Substitutions in an antibody Fv against Anaerococcus ThiS

The starting design is an antibody Fv whose heavy and light chain loops sit together across one face of the thiamine biosynthesis protein ThiS from Anaerococcus.

Target: MVLINGKEVKIKNEISLYEFLKENKFDPHFVAVEVNQELVKRENFKNFLVKDGYKVEVFSFVGGG

Starting design: VH: EVHLVESGGALVKPGGSLKLSCAASGFNFRRAMMSWVRQTPDKRLEWVATIEIINGGTYYPDSVKGQFTISRDNAKNTLYLQMSSLKSEDTAMYYCSIYINITSDYWGQGTSVTVSS VL: DVLMTQTPLSLPVSLGDQASISCKSSQSDDDDDDDFHIEWYLQKPGQSPKLLVYKVSNLASGVPDRFSGSGSGTDFTLKISRVEAEDLGTYYCFQISLDWRAFGGGTKLEIK

The predicted pose of the binder on its target:
């Protein structure tokens, strides 16, 4: 289980943060993301793997936070 | 209503430095993705810097990487562009711009930078 | 750095003509599922650029429906079905990626 903005979601396999955001209906081009309270830089979105037990916080222009 | 006012543009000699400011109001400043864009005398638009939401990362094209630094002061609602080692190619009108949401953006009026001997 | 090649550089028209502007990206660094972030801007003389189209084909607020955007991959088009005097100015395409952005070189739409 992975937490995204406090909500539990299942992942089948480890996936990139980019794909995880898209699966959860966020636009990666317009959000900031912390994983386990550390900011993930945009250039790393496609290479950063989301793993079971991670806490993902997504911040956007509207409704973020 | 969103309000952006650029300032700090000047005539400078090659090799000089300049810090531009963009005073902002009418939106949640710390939640904005903000950029600097310049327009050269031949009317080309060039993206020169972006700063992420929530004081995230900064991004630059290769042409100004290591030369320009974008920053912001959330307490003052002010965006900055620190420019160094200025060249004649950096002569342009410099705009700050923001994305508040995907369907609307805002640009200031610009501040003029001229690099000339 | 990514190049956005915009053609034509100058587009002379009569009022009421159709106009078509092309934008080609040097890089196919696009999203999976064809989620391209291509914008079109109009800059009228003495003004800052204004957003017309976002995400390839969506009109920004207040933009008349005589404007339309299309395209995918590296090839994108802005069309104006009937040019009006208020449409004159310089058009720019703009590509947004995760960590880079690029403008096209501009197309000046002007009266013959």
């Amino acid at each position: 289980m992975v937490l995204i903005n406090g909500k539990e979601v299942k992942i089948k396999n480890e996936i990139s943060l980019y794909e995880f955001l898209k699966e959860n209906k966020f636009d990666p081009h317009f959000v900031a993301v912390e994983v386990n309270q550390e900011l993930v830089k945009r250039e790393n979105f496609k290479n950063f793997l989301v793993k079971d037990g991670y806490k993902v916080e997504v911040f956007s222009f509207v409704g973020g936070g | 209503e969103v309000h952006l006012v650029e300032s700090g543009g000047a005539l400078v000699k090659p090799g000089g430095s300049l810090k531009l400011s963009c005073a902002a109001s009418g939106f949640n400043f710390r939640r904005a993705m903000m950029s600097w864009v310049r327009q050269t005398p031949d009317k080309r638009l060039e993206w020169v810097a972006t700063i992420e939401i929530i004081n995230g990362g900064t991004y630059y094209p290769d042409s100004v990487k290591g030369q320009f630094t974008i920053s912001r002061d959330n307490a003052k609602n002010t965006l900055y562009l620190q420019m160094s080692s200025l060249k004649s190619e950096d002569t342009a009108m410099y705009y700050c711009s923001i994305y508040i949401n995907i369907t609307s953006d805002y640009w200031g009026q610009g501040t003029s930078v001229t690099v000339s001997s | 750095d990514v190049l956005m090649t915009q053609t034509p550089l100058s587009l002379p028209v009569s009022l009421g003509d159709q106009a078509s502007i092309s934008c080609k990206s040097s890089q196919s660094d696009d999203d999976d599922d064809d989620d391209f972030h291509i914008e079109w801007y109009l800059q009228k003389p003495g003004q800052s650029p204004k957003l017309l189209v976002y995400k390839v084909s969506n009109l920004a607020s207040g933009v008349p429906d005589r404007f339309s955007g299309s395209g995918s991959g590296t090839d994108f088009t802005l069309k104006i079905s009937r040019v009006e005097a208020e449409d004159l100015g310089t058009y720019y395409c703009f590509q947004i990626s995760l960590d880079w952005r690029a403008f096209g070189g501009g197309t000046k739409l002007e009266i013959k």

Binder residues carry H: or L: and are numbered sequentially along each chain, while unprefixed residues are the target's. H:Met33, H:Tyr99 and L:His37 gather around Phe30, H:Glu52 forms a salt bridge with Arg42, and L:Leu98 nestles among Tyr18, Pro28, His29, Arg42, Phe45 and Lys46. All structures and binding effects here are computed, not measured, and may be mistaken. Each trial is compared with the reference, the best design so far.

The H:Gly56→Ala + H:Tyr59→Asp + L:Ser97→Arg combination is predicted to spare affinity. In CDR-H2, H:Ala56 gains contact with Leu39, while H:Asp59 gives up the tyrosine's packing and hydrogen bond with Arg42 and brings a like charge near Glu43. L:Arg97, like the serine, only grazes His29. Gains and losses may cancel, and the reference stays.

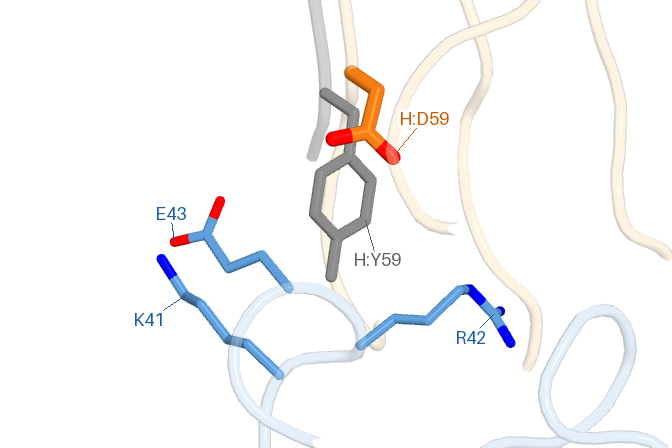
H:Tyr59→Asp near target Lys41, Arg42 and Glu43, with the old side chain gray, the new one orange and target residues blue. These views use one predicted model apiece and draw its polar contacts as dashes; a bond that most other predictions lack is treated as absent in the text.

H:Tyr99→Val seems to leave predicted affinity intact. This CDR-H3 position rests against Phe30 with either side chain, suggesting that a small hydrophobic group serves as well as a ring. The tyrosine stays for now.

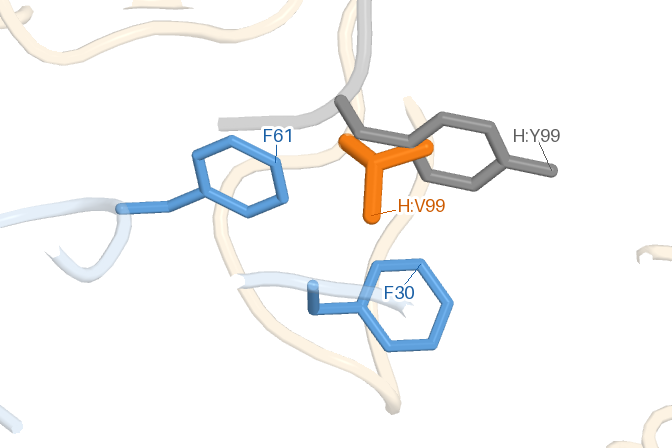
H:Tyr99→Val beside target Phe30 and Phe61.

Upon H:Glu52→Asp, the complex is predicted to form more readily. The CDR-H2 acid keeps its salt bridge and packing with Arg42, and neighboring H:Ile53 gains contact with Ala32. Aspartate is a methylene shorter, which may let the loop sit closer without losing the charge pair. This becomes the reference.

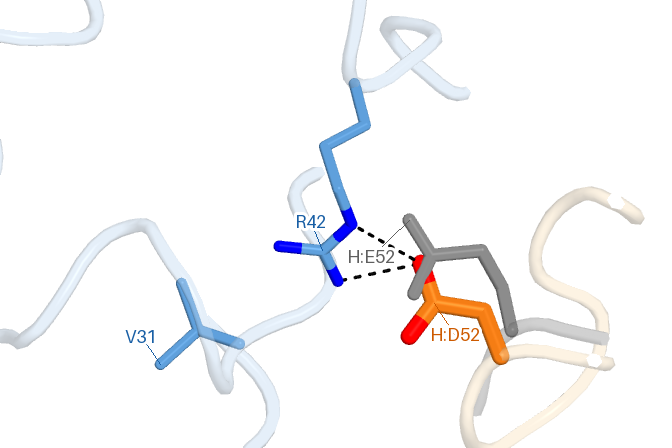
H:Glu52→Asp with target Val31 and Arg42.

The H:Arg31→Lys substitution spares modelled affinity. Both long, basic side chains lie against Phe61 from CDR-H1, so the guanidinium group appears dispensable. The reference keeps arginine.

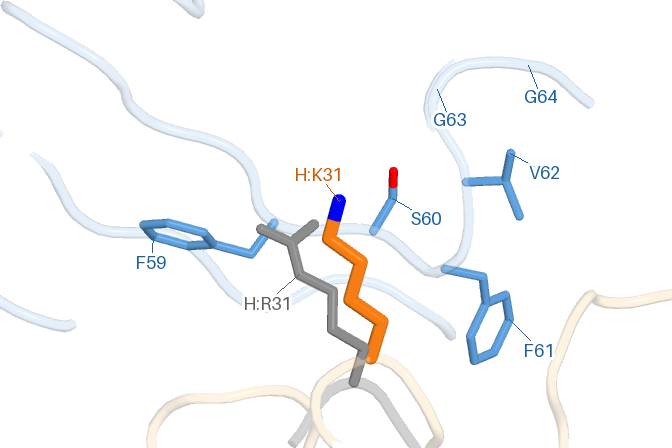
H:Arg31→Lys along the target stretch from Phe59 to Gly64.

H:Tyr99→Arg + L:Asp29→Pro + L:Leu98→Asn seems to diminish predicted affinity. H:Arg99 still meets Phe30 but loses the tyrosine's contact with Phe61. In CDR-L1, proline removes a hydrogen bond to His29 and a salt bridge to Lys46. In CDR-L3, polar L:Asn98 touches only Arg42, abandoning the leucine's largely hydrophobic pocket. Any of these losses could be responsible, and the set is dropped.

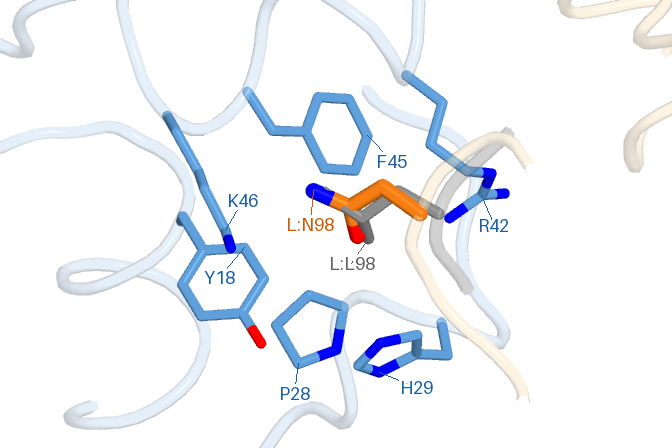
L:Leu98→Asn among target Tyr18, Pro28, His29, Arg42, Phe45 and Lys46.

Upon H:Asp52→Ile + L:His37→Tyr + L:Leu98→Ile, the complex is expected to form far less readily, and the set is discarded. The variant has no reliable placement, so I can only reason from the old contacts. Isoleucine cannot pair with Arg42's charge, tyrosine may be too large to keep the histidine's hydrogen bond to Asp27, and beta branching at L:98 could spoil the pocket fit.

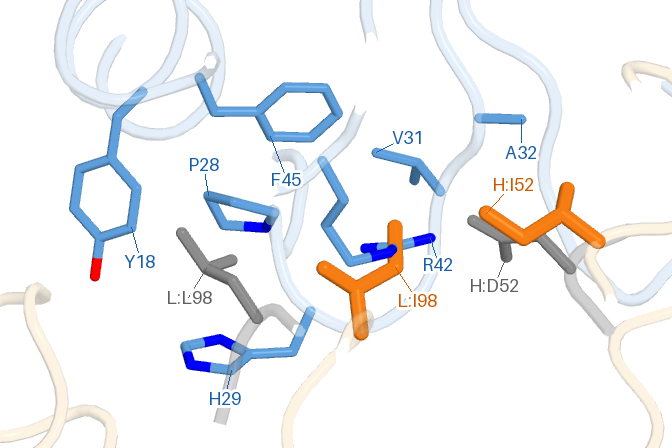
L:Leu98→Ile and H:Asp52→Ile, with the variant laid onto the earlier design's pose, near target Tyr18, Pro28, His29, Arg42 and Phe45.

The H:Arg31→Leu substitution compromises predicted affinity. Where arginine lay against Phe61, leucine only brushes it and Ser60. Some polar contacts appear elsewhere, but H:Met33 loses Phe30, H:Ile53 loses Ser60 and H:Tyr59 stops packing against Arg42. Since lysine was tolerated, this position probably needs reach, and perhaps positive charge. Arginine stays.

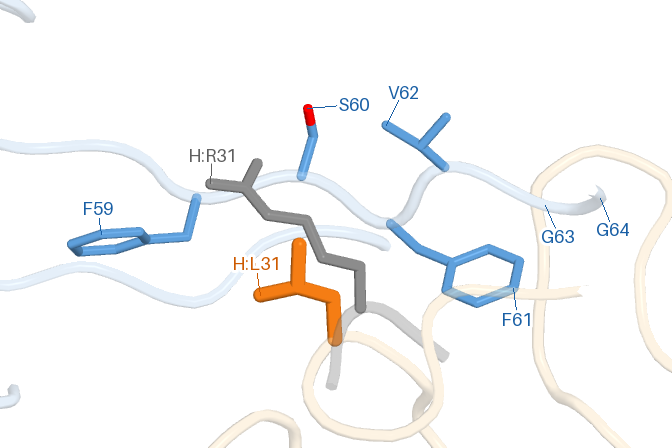
H:Arg31→Leu along target residues Phe59 to Gly64.

L:Ser97→Gly seems to enhance predicted affinity. Both residues make only glancing contact with His29, and L:Asp29 even loses its hydrogen bond to that histidine, so the contacts don't explain the gain. Glycine might let the CDR-L3 backbone relax next to L:Leu98. It is carried forward in the new reference.

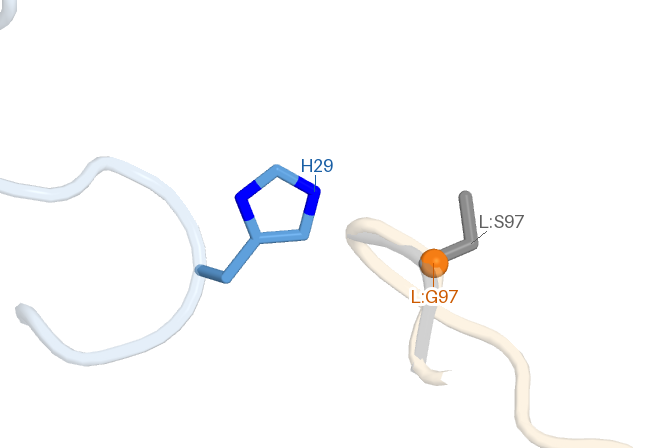
L:Ser97→Gly beside target His29.

Upon L:Leu98→Arg, the modelled complex forms far less readily, with no dependable binding orientation. Leucine filled the pocket of Tyr18, Pro28, His29, Phe45 and Lys46. Arginine likely fits poorly there, being longer and bringing positive charge close to Lys46 and Arg42. This single change shows how sensitive the position is, and leucine is retained.

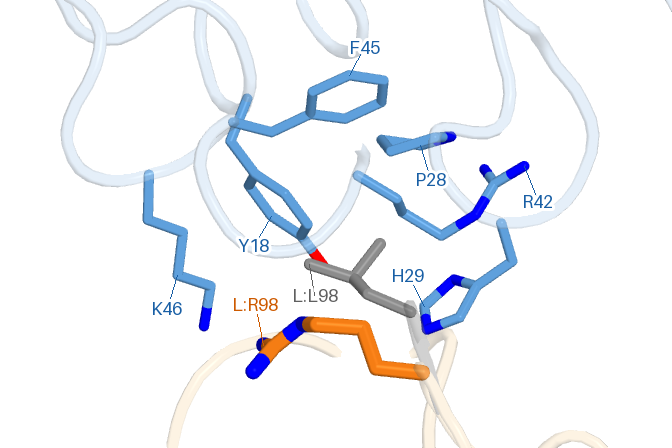
L:Leu98→Arg with target Tyr18, Pro28, His29, Arg42, Phe45 and Lys46.

The H:Asn101→Ser substitution is predicted to spare affinity. In CDR-H3, asparagine touched the terminal Gly65, whereas serine skims Phe61, and L:His37 loses a hydrogen bond to His29. These contacts apparently matter little, and the reference stands.

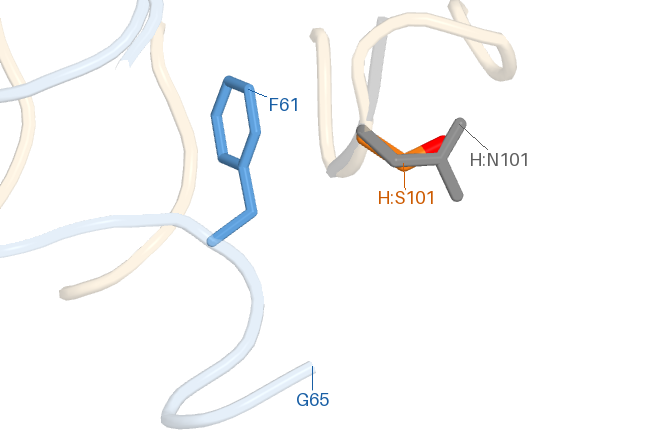
H:Asn101→Ser near target Phe61 and Gly65.

H:Ile100→Ala + L:Asp32→Leu + L:Asp99→Tyr seems to diminish computed affinity. Locally much looks attractive: H:Ala100 sits closer against Phe61, and L:Tyr99 lies on Arg42 and Glu43 without the aspartate's charge repulsion. L:Leu32 loses only a faint touch on Tyr18. However, H:Arg31 loses its hydrogen bond to the Ser60 backbone, H:Met33 leaves Phe30 and H:Tyr99 leaves Phe61. Those indirect losses may outweigh the gains, and none of the three is kept.

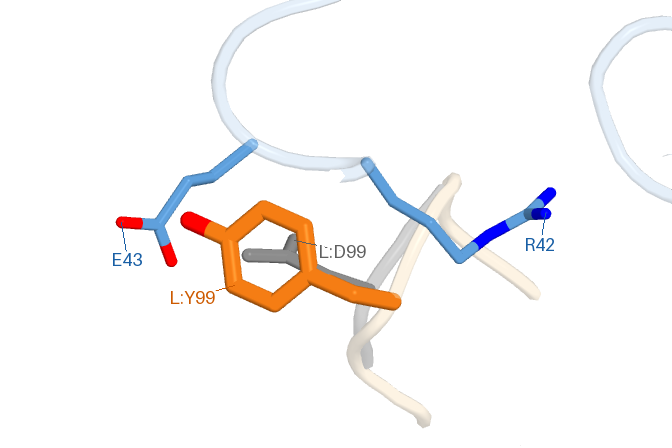
L:Asp99→Tyr against target Arg42 and Glu43.

Upon H:Ile54→Ser + H:Gly56→Lys + H:Tyr99→Val, the complex is predicted to form far more readily, making this the reference. In CDR-H2, H:Ser54 gives up the isoleucine's contact with Phe59 and grazes Leu39, while H:Lys56 lightly reaches Leu39 and Lys41, where glycine had no steady partner. H:Val99 keeps Phe30 but releases Phe61. The binder shifts, so that framework H:Val2 and CDR-H1 H:Phe27 meet Phe61, and H:Arg31 takes up Phe59. The gain plausibly comes from this reseating. Valine alone was neutral on the starting design, so no single substitution can take the credit.

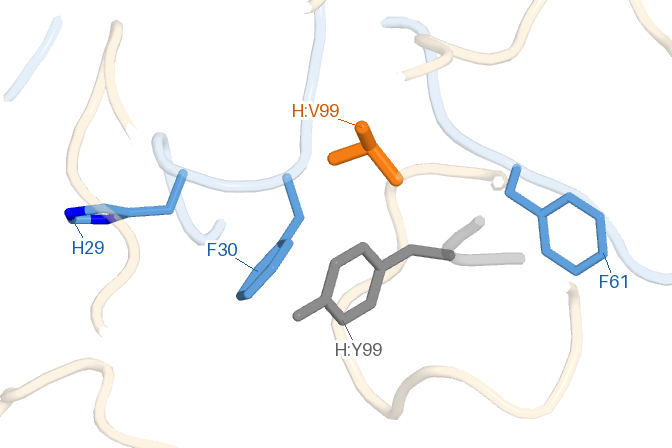
H:Tyr99→Val with target His29, Phe30 and Phe61.

The L:Arg101→Pro substitution severely compromises predicted affinity, leaving no trustworthy model of the complex. The arginine hardly contacts His29, so lost contact is an unlikely cause. Proline restricts the backbone and may distort CDR-L3, which presents L:Leu98. Arginine remains.

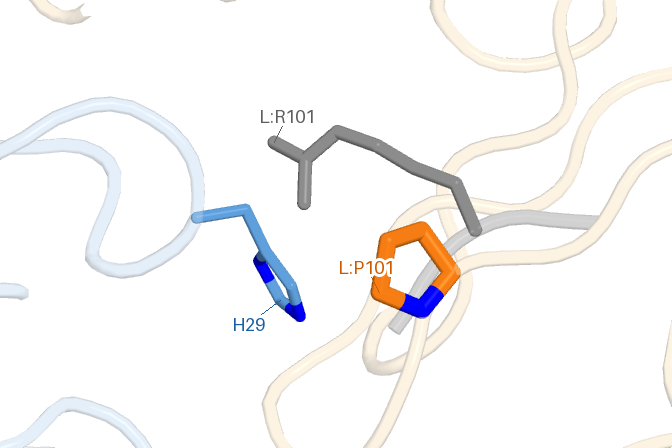
L:Arg101→Pro near target His29.

H:Met33→Phe + H:Tyr59→His + L:Gly97→Ile seems to diminish predicted affinity sharply, again without a credible placement, and is dropped. Flexible H:Met33 fits among Phe30, Val31, Ala32 and Arg42, where a rigid ring might clash. Histidine may fall short of the tyrosine's hydrogen bond to the Arg42 backbone, and isoleucine could strain CDR-L3 beside His29. Earlier changes at H:59 and L:97 were tolerated, which casts suspicion on the phenylalanine without isolating it.

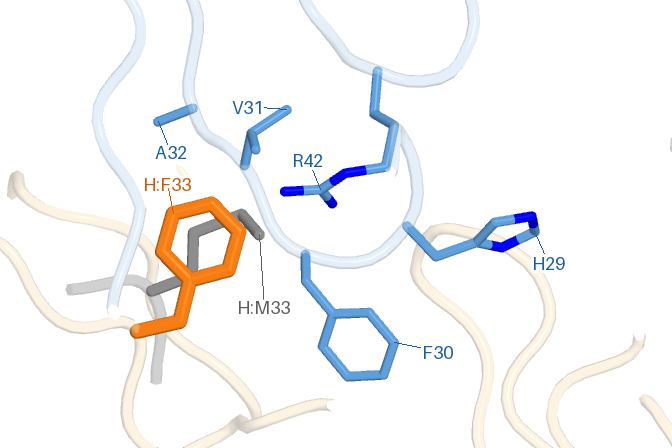
H:Met33→Phe amid target His29, Phe30, Val31, Ala32 and Arg42.

Upon L:Asp30→Asn, the complex is expected to form about as readily. Neither residue has lasting contact with the target from this part of CDR-L1. Nearby L:Asp35 no longer sits close to the like-charged Asp27, without evident benefit, so the reference is unchanged.

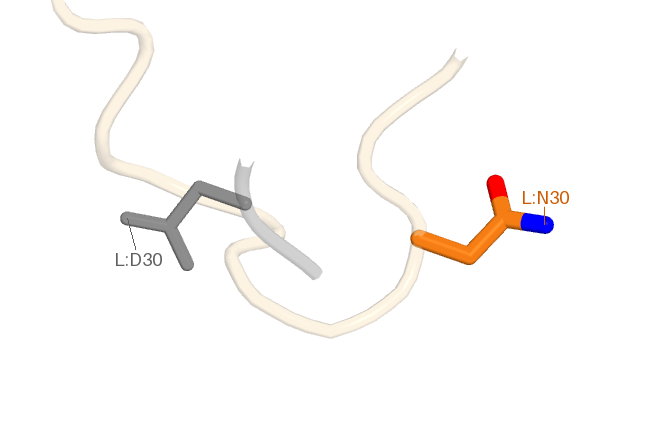
L:Asp30→Asn, with the old binder laid onto the new pose and no target residue close enough to draw.

The best design overall carries H:Glu52→Asp + H:Ile54→Ser + H:Gly56→Lys + H:Tyr99→Val + L:Ser97→Gly. It is predicted to bind far better than the start, with a confidently modelled interface.

Final design: VH: EVHLVESGGALVKPGGSLKLSCAASGFNFRRAMMSWVRQTPDKRLEWVATIDISNKGTYYPDSVKGQFTISRDNAKNTLYLQMSSLKSEDTAMYYCSIVINITSDYWGQGTSVTVSS VL: DVLMTQTPLSLPVSLGDQASISCKSSQSDDDDDDDFHIEWYLQKPGQSPKLLVYKVSNLASGVPDRFSGSGSGTDFTLKISRVEAEDLGTYYCFQIGLDWRAFGGGTKLEIK

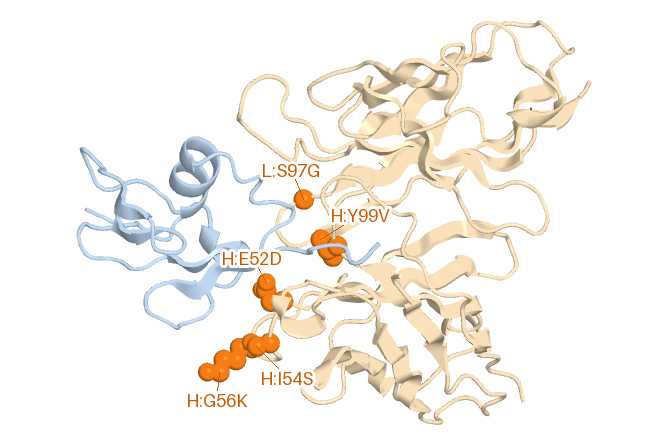
The whole final complex, with the target pale blue, the binder pale orange and side chains that differ from the start as orange spheres.

For this target, the predictions favor hydrophobic cover on two phenylalanines of the target's loops. Phe30 is held by H:Met33, H:Val99, L:His37 and L:Ile96, and Phe61 by H:Val2, H:Phe27 and CDR-H3. They also favor leucine at L:98 in the pocket by Tyr18 and Phe45, a short acid at H:52 facing Arg42, a long basic side chain at H:31, and glycine over serine at L:97. H:Ser54, H:Lys56 and H:Val99 are favored as a set. At the polar edge, L:His37 and L:Lys55 pair with Asp27, and L:Asp32 with Lys22. The clearest things to avoid are arginine at L:98, proline at L:101 and leucine at H:31. Removing the acid at H:52 or adding bulk at H:33 also looks risky, though both were tried only alongside other substitutions.